Mutations of a minibinder against the Acadianvirus head-to-tail stopper

Target, the Acadianvirus head-to-tail stopper (possibly one domain of it): MKWHRDANGVYTSGPFTVQHHAHAGGFWTADGPHVKACSWPTKRQAQIDAGQAASARAADPNVTPVVGDVVMVSGTRRGQITAIMRGDREPLYCIVFARGRKLCLFRREIEVIVP

Starting minibinder, 86 residues: MEEELKKIAEELRREHQKFMKKLKKEGGLSREQFVKKAYNFLAKQADKREKEFNKNASPEEQEALKKMLRKLVVEGLREAKEVFEQ

Co-folded model of the target and the binder:
């Protein structure tokens, strides 16, 4: 699972955020799909918490995707969901790939993976 | 001691909810702006009460308050998102 530093004390990976709070002696939180609200003493502990949620989501073939999810398309192309649109009968997931290429695909065309 | 911590938590929750309702009534904020302002208010009030409490508190009492404040701030972040969407 790869983390990106967006700002001082703010890290993101797909739909997940790990953030430092400089209050009550300092603590870290993880936020994202299937993450339970909890405070952690270290960045690593918050990242592990998010990683457990990410692994659980990737293990569930019926998980409902969210914006930020990293997906595999056709078993070969890795992309990220940037928007979810209401289709006539089912949602369409708008995905950005390497170099900024975009597709909108149905749920059955994508596999949610660990970011 | 446990009763005193519960009183502090109840007062902070009440103040936070009152502030958020006032902030929402004023309007004009994005979700991110609203959550940030509500968070900053709660964190500032929590820090103030921690300073006052610590003046006459043992290390064990100070740690108990810190644990309670962490939970309260985490709860407050979730509540701010919910209030904005009401």
């Amino acid at each position: 699972m790869k983390w990106h530093r967006d700002a001082n004390g703010v890290y993101t990976s797909g739909p997940f955020t790990v953030q430092h709070h400089a209050h009550a002696g300092g603590f870290w939180t993880a936020d994202g799909p299937h993450v339970k609200a909890c405070s952690w003493p270290t960045k690593r502990q918050a990242q592990i918490d998010a990683g457990q949620a990410a692994s659980a989501r990737a293990a569930d073939p019926n998980v409902t995707p969210v914006v930020g999810d990293v997906v595999m398309v056709s078993g070969t192309r890795r992309g990220q969901i940037t928007a979810i649109m209401r289709g006539d009968r089912e949602p369409l997931y708008c995905i950005v790939f390497a170099r900024g290429r975009k597709l909108c695909l149905f749920r059955r065309e994508i596999e949610v993976i660990v970011p | 001691m446990e009763e005193e911590l519960k009183k502090i938590a109840e007062e902070l929750r009440r103040e936070h909810q009152k502030f958020m309702k006032k902030l929402k009534k004023e309007g004009g904020l994005s979700r991110e702006q609203f959550v940030k302002k509500a968070y900053n208010f709660l964190a500032k009030q929590a820090d103030k009460r921690e300073k006052e409490f610590n003046k006459n508190a043992s290390p064990e009492e100070q740690e108990a308050l810190k644990k309670m404040l962490r939970k309260l701030v985490v709860e407050g972040l979730r509540e701010a998102k919910e209030v904005f969407e009401q």

The site on the target comprised strand residues His21, Phe27, Thr29 and Asp31, a loop from His23 to Gly26, and a loop from Ala37 to Ser39. The starting binder met it with Tyr39, Ala43 and Asp47 on helix 2, and with Lys66, Arg70, Val73, Val74 and Lys81 on helix 3.

Every mutation was made in the binder, and each variant was built from and compared with the incumbent, the best design up to that point. All structures and binding effects were computed, and would need confirming by experiment.

(1) E50M replaced Glu50 on helix 2, which grazed the target's Ala24. The variant, modelled in complex with the target, was seemingly a weaker binder, and the starting design was kept. No reliable binding arrangement emerged. A charged side chain may suit this edge of the interface better than a nonpolar one.

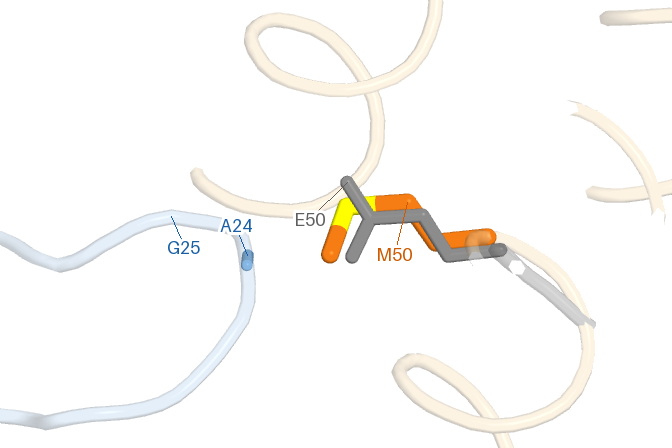
Close-up of E50M, with the old side chain in gray, the new one in orange, and target Ala24 and Gly25 in blue. In every panel, a dashed line is a polar contact in that particular model; the description keeps to bonds found in a majority of the models.

(2) A43I enlarged Ala43 on helix 2, which rested against the target's His23. Applied to this binder, it was predicted to be detrimental to binding and was dropped. The complex could not be modelled with confidence, perhaps because branched isoleucine needed more room than the histidine ring left.

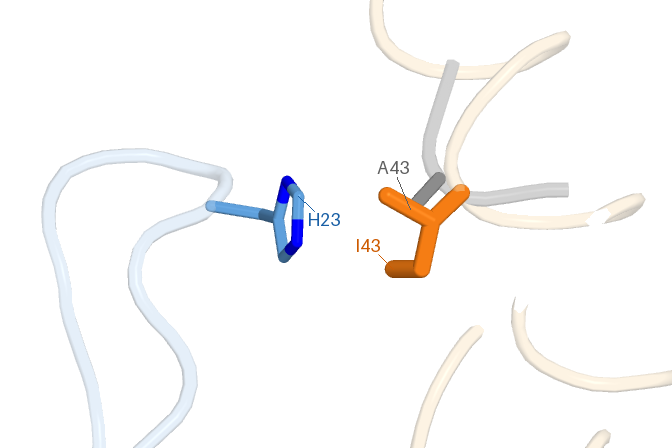
A43I beside target His23.

(3) Y39N removed Tyr39 of helix 2, which lay against the target's His21 and hydrogen-bonded to both it and His23. The variant's predicted affinity sank far below the incumbent's, and its placement was uncertain. Asparagine can form hydrogen bonds, but presumably lacked the reach and aromatic surface to engage these histidines.

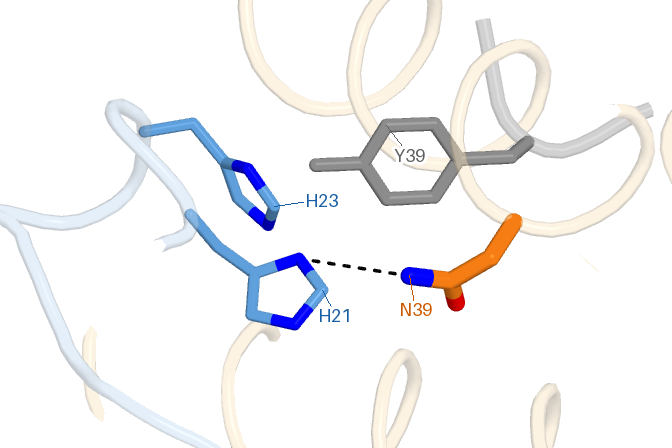
Y39N with target His21 and His23.

(4) E50F put an aromatic ring in place of Glu50, at the fringe of the target's Ala24. Modelled with the target, the variant appeared a much weaker binder, with no dependable docking. Like methionine, phenylalanine removed a charge, and its rigid bulk may have been harder still to accommodate.

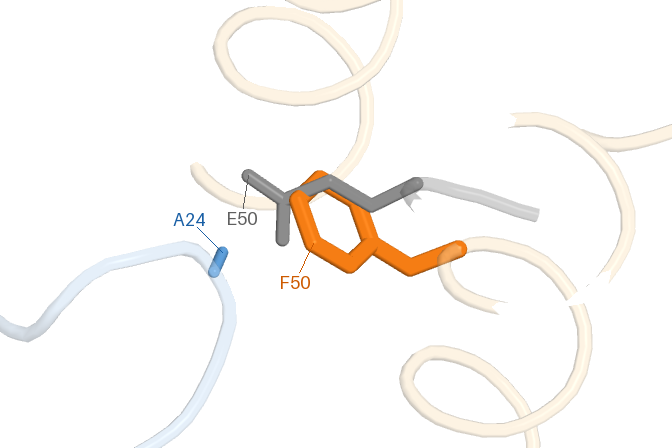
E50F near target Ala24.

(5) R70L replaced Arg70 on helix 3, which hydrogen-bonded to the backbone of the target's Ala24 and leaned on its Phe27. The mutation was predicted to be highly detrimental to binding, and no trustworthy complex resulted. Leucine's side chain cannot donate a hydrogen bond, so an anchor to the target loop was probably lost.

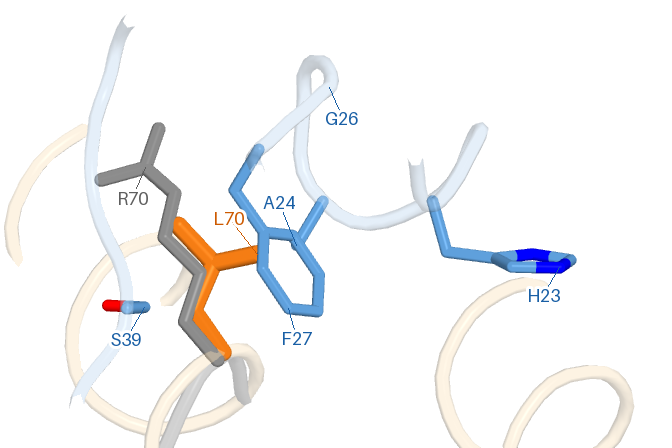
R70L, with the variant laid onto the earlier design's pose, among target His23, Ala24, Gly26, Phe27 and Ser39.

(6) K81I changed Lys81 on helix 3, the salt-bridge partner of the target's Asp31. Computed affinity fell far below the incumbent's, and the binder could not be placed reliably. Isoleucine would leave the aspartate without its countercharge, a likely cause.

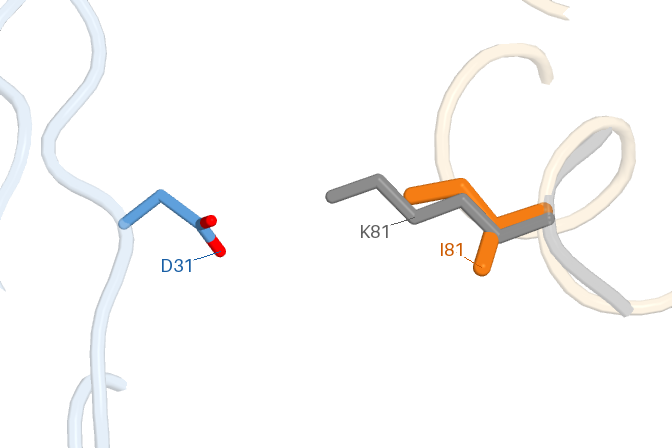
K81I, with the variant laid onto the earlier design's pose, and target Asp31.

(7) E50W introduced tryptophan where Glu50 had brushed the target's Ala24. In the model, this variant seemed a far weaker binder and had no well-defined position. The result suggested that large nonpolar groups fitted poorly here, although the glutamate's faint contact did not itself explain the loss.

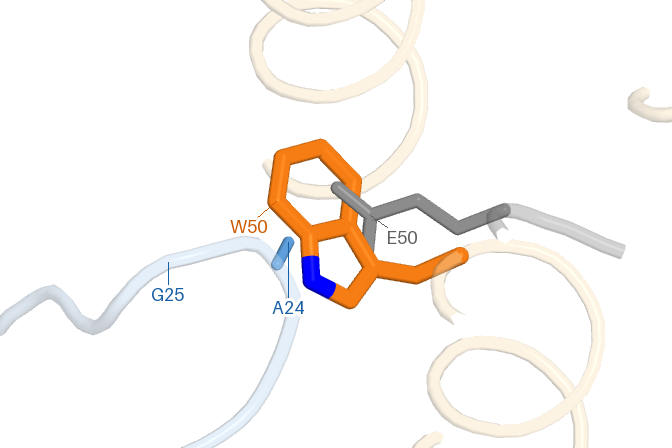
E50W with target Ala24 and Gly25.

(8) K18E reversed the charge of Lys18 on helix 1, which had no lasting contact with the target. Applied to this binder, it was predicted to be beneficial for binding, and the variant became the incumbent. Glu18 made no lasting contact either, so the interface offered no explanation. An effect on overall charge or helix stability was possible.

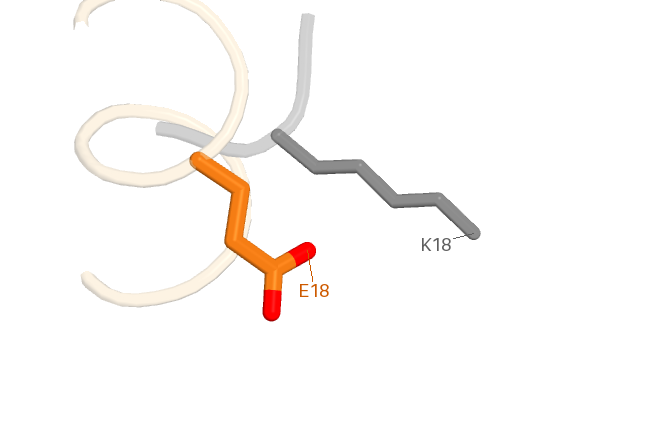
K18E, with no target residue close enough to be drawn.

(9) A43G and V73L were made together, where Ala43 had touched the target's His23 and Val73, on helix 3, its Phe27. The variant's predicted affinity rose above the incumbent's, and both mutations were carried forward with K18E. Gly43 only skimmed target His23, while Leu73 reached that histidine as well as Phe27, and the binder's Tyr39 also settled against His23. Trimming one side chain and lengthening the other may have seated the histidine better, but neither mutation was tested alone.

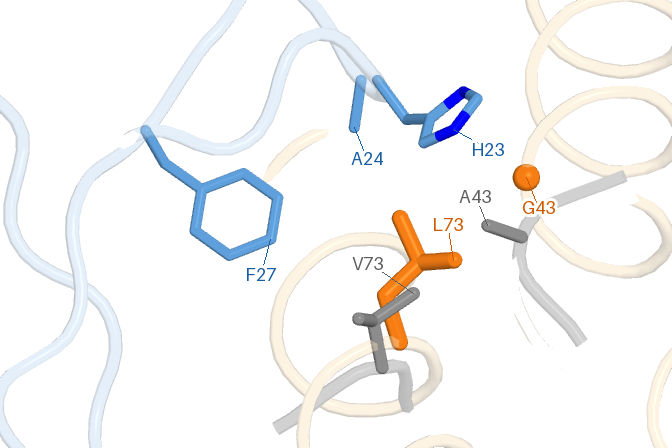
V73L and A43G with target His23, Ala24 and Phe27.

(10) D47W replaced Asp47 on helix 2, which sat against the target's His23 and hydrogen-bonded to it and to the backbone of Ala24. The modelled variant was seemingly a much weaker binder and was discarded. Trp47 held no consistent contact with the target, suggesting that this loop was better served by a small hydrogen-bond acceptor than by a broad ring.

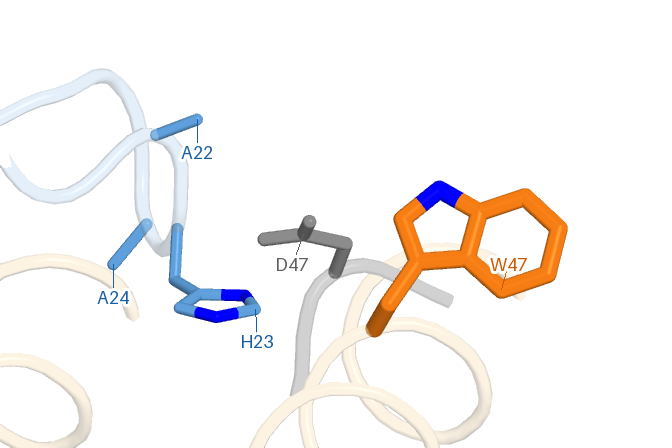
D47W with target Ala22, His23 and Ala24.

(11) L69K placed a charge at Leu69 on helix 3, which was in marginal contact with the target's Ala24. It was predicted to harm binding severely, and the binding geometry became uncertain. So light a contact explained little; the leucine may instead have supported the packing of the binder's own helices.

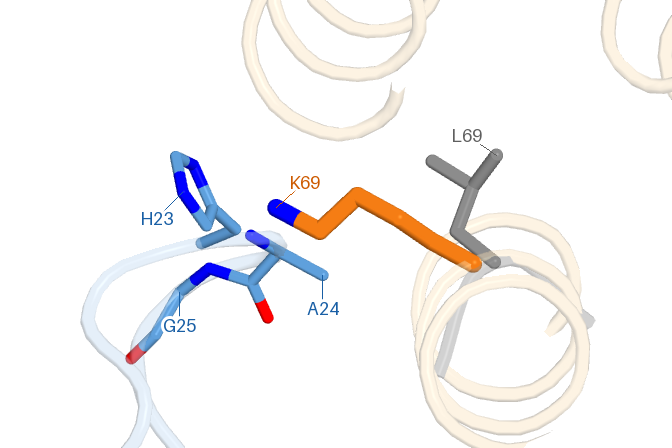
L69K, with the variant laid onto the earlier design's pose, near target His23, Ala24 and Gly25.

(12) K66M removed the charge of Lys66 on helix 3, which in the incumbent lightly touched the target's Ala24 and Gly25. Expected affinity dropped below the incumbent's, so lysine stayed. Met66 did nestle against target Ala24, but that contact perhaps failed to make up for the lost amino group.

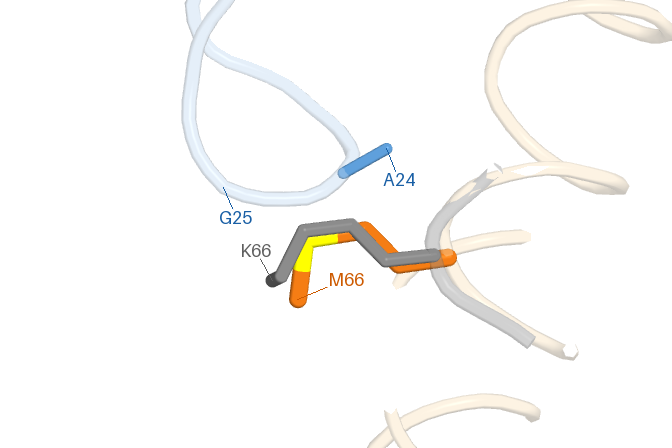
K66M beside target Ala24 and Gly25.

(13) N54S shortened Asn54 on helix 2, a residue without persistent target contact. The variant, modelled in complex with the target, was seemingly a stronger binder and became the incumbent. Ser54 also stayed out of steady contact, so the contacts left the gain unexplained.

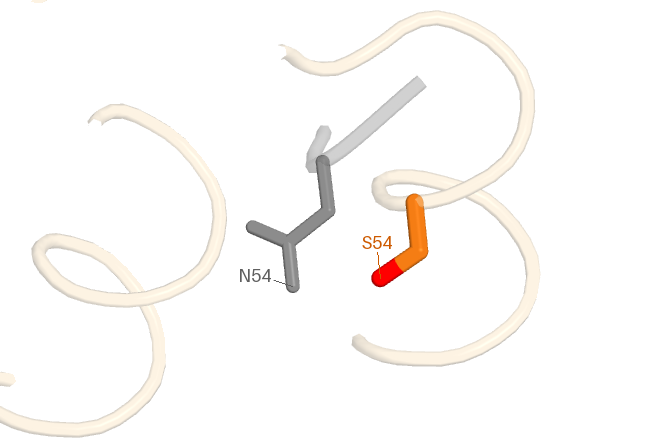
N54S, with no target residue near enough to be shown.

(14) R70W exchanged Arg70, still engaged with the target's Ala24 backbone and Phe27, for tryptophan. It was predicted to be strongly detrimental to binding and was not kept. Trp70 preserved both interactions and also reached target Ser39 and Pro41. The binder's Asp47 gained packing with target His23 and a hydrogen bond to the Ala24 backbone, and its Glu50 closed on that alanine. However, binder Lys66, Leu73 and Val74 lost their packing with target Ala24, His23 and Ala37, respectively. The bulky ring may have made its contacts at the expense of the rest of helix 3.

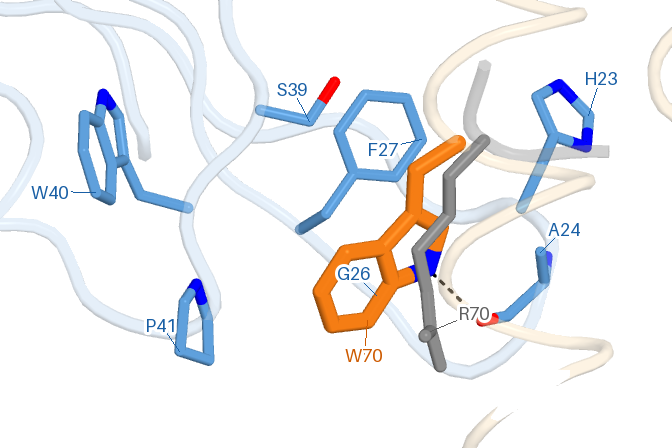
R70W among target His23, Ala24, Gly26, Phe27, Ser39, Trp40 and Pro41.

(15) F84Y added a hydroxyl to Phe84 on helix 3, which had no stable contact with the target. Predicted affinity stayed about level with that of the incumbent, which was retained. Tyr84 likewise found no regular partner on the target, which probably accounted for the lack of effect.

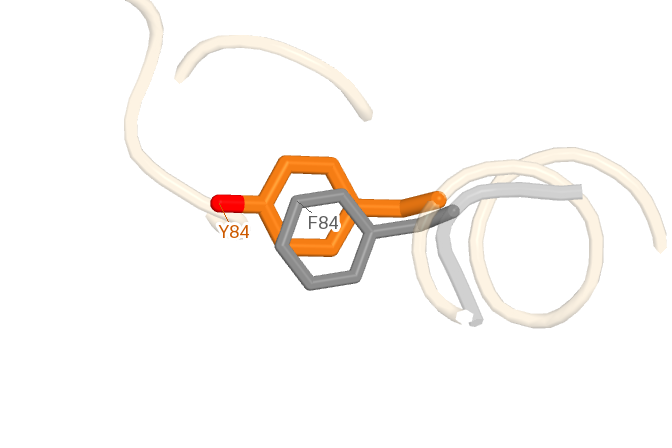
F84Y, with no target residue close enough to appear.

(16) G43S added a small side chain at Gly43, which just reached the target's His23. Modelled with the target, the variant seemed no different as a binder, and glycine was kept. Ser43 pressed against the histidine, suggesting room for a small group but little to gain from it.

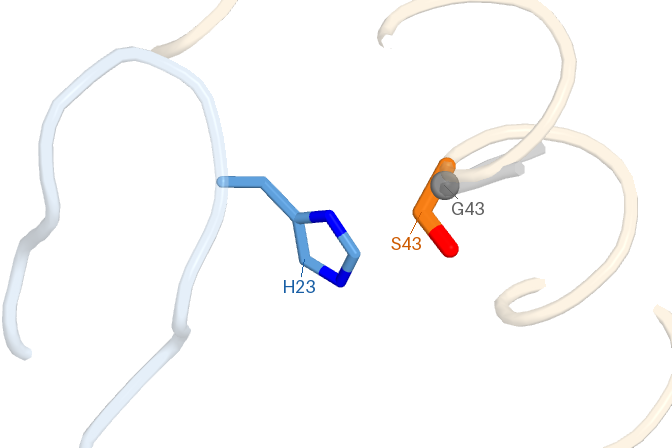
G43S beside target His23.

(17) G43L put leucine at the same glycine, in glancing contact with the target's His23. The mutation was predicted to be very damaging to binding, and no credible docked structure was obtained. Taken with the isoleucine and serine variants, this pointed to a size limit at position 43.

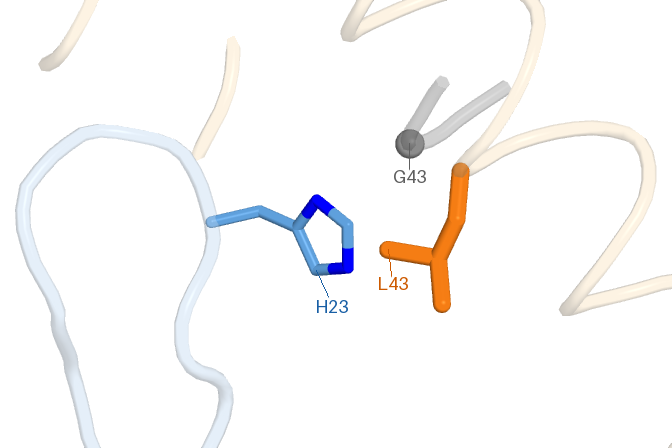
G43L beside target His23.

(18) E50Y and V74T were combined. Glu50 had grazed the target's Ala24 and Gly25, while Val74 on helix 3 lay against its Ala37, Cys38 and Ser39. Computed affinity sank far below the incumbent's, and neither mutation was kept. Tyr50 only brushed target Gly25, and Thr74 met target Thr29, Ala37 and Cys38. The binder's Asp47 gained packing with target His23 and a hydrogen bond to the Ala24 backbone. The earlier aromatic substitutions at position 50 made tyrosine a plausible cause, but its effect could not be separated from threonine's.

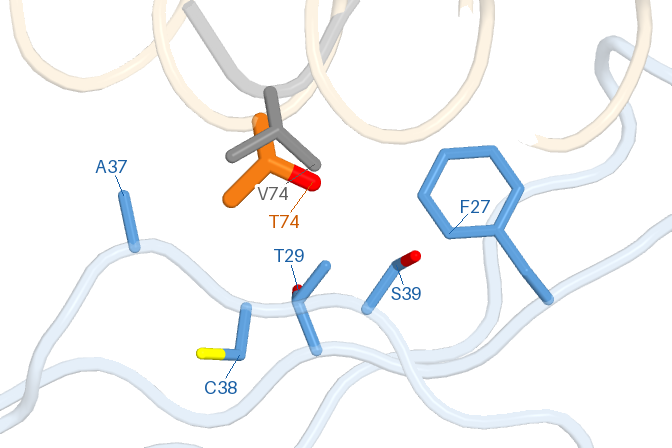
V74T with target Phe27, Thr29, Ala37, Cys38 and Ser39.

(19) R70E reversed the charge of Arg70, which bridged the target's Ala24 backbone and Phe27. The modelled variant appeared a far weaker binder, and the incumbent stood. The binder adopted a different pose, with Glu70 only just reaching target Lys102. Glutamate cannot donate arginine's hydrogen bond, which may have helped dislodge the original arrangement.

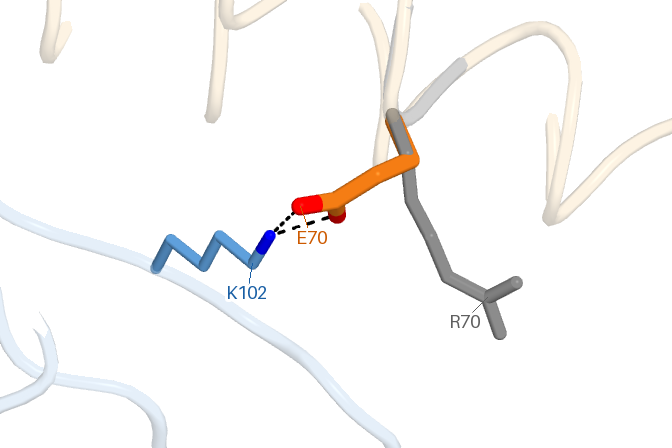
R70E, with the old binder laid onto the new pose, near target Lys102.

The best design was variant 13, which carried K18E, A43G, N54S and V73L. It was predicted to bind far better than the starting design, and its interface was modelled with confidence.

Final sequence: MEEELKKIAEELRREHQEFMKKLKKEGGLSREQFVKKAYNFLGKQADKREKEFSKNASPEEQEALKKMLRKLLVEGLREAKEVFEQ

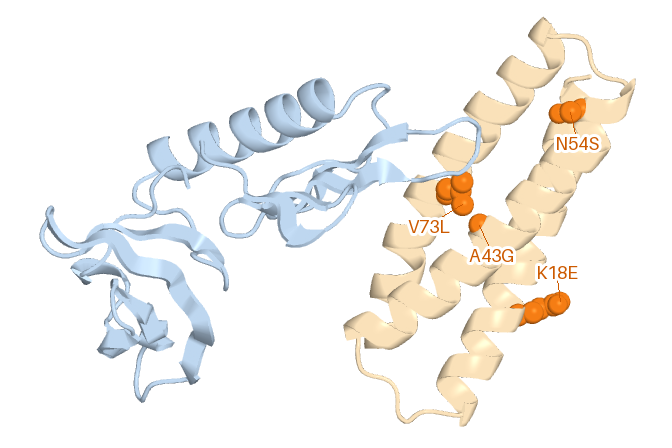
The whole final complex, with the target in pale blue, the binder in pale orange, and the side chains that differ from the start as orange spheres.

On helix 2, the predictions favored hydrogen-bonding partners for the target's histidines: an aromatic Tyr39 that bonded to His21 and lay against both rings, and a short, acidic Asp47 that bonded to His23. Between these binder residues, position 43 fared best when small, as glycine or serine.

On helix 3, they favored Arg70 to link the target's Ala24 backbone and Phe27, Lys81 to pair with its Asp31, and Lys66 alongside its Ala24 and Gly25. Aliphatic side chains completed the interface, with Leu73 against target His23 and Phe27, and Val74 against the target loop from Ala37 to Ser39, although neither position was varied alone. Away from the interface, the binder's Glu18 and Ser54 were preferred for reasons the contacts did not reveal.

The predictions argued against bulky side chains at binder positions 43 and 47, large nonpolar replacements for Glu50, lysine in place of Leu69, and every substitution tried at Tyr39, Lys66, Arg70 and Lys81. A residue that touched more of the target, as Trp70 did, did not necessarily improve predicted binding.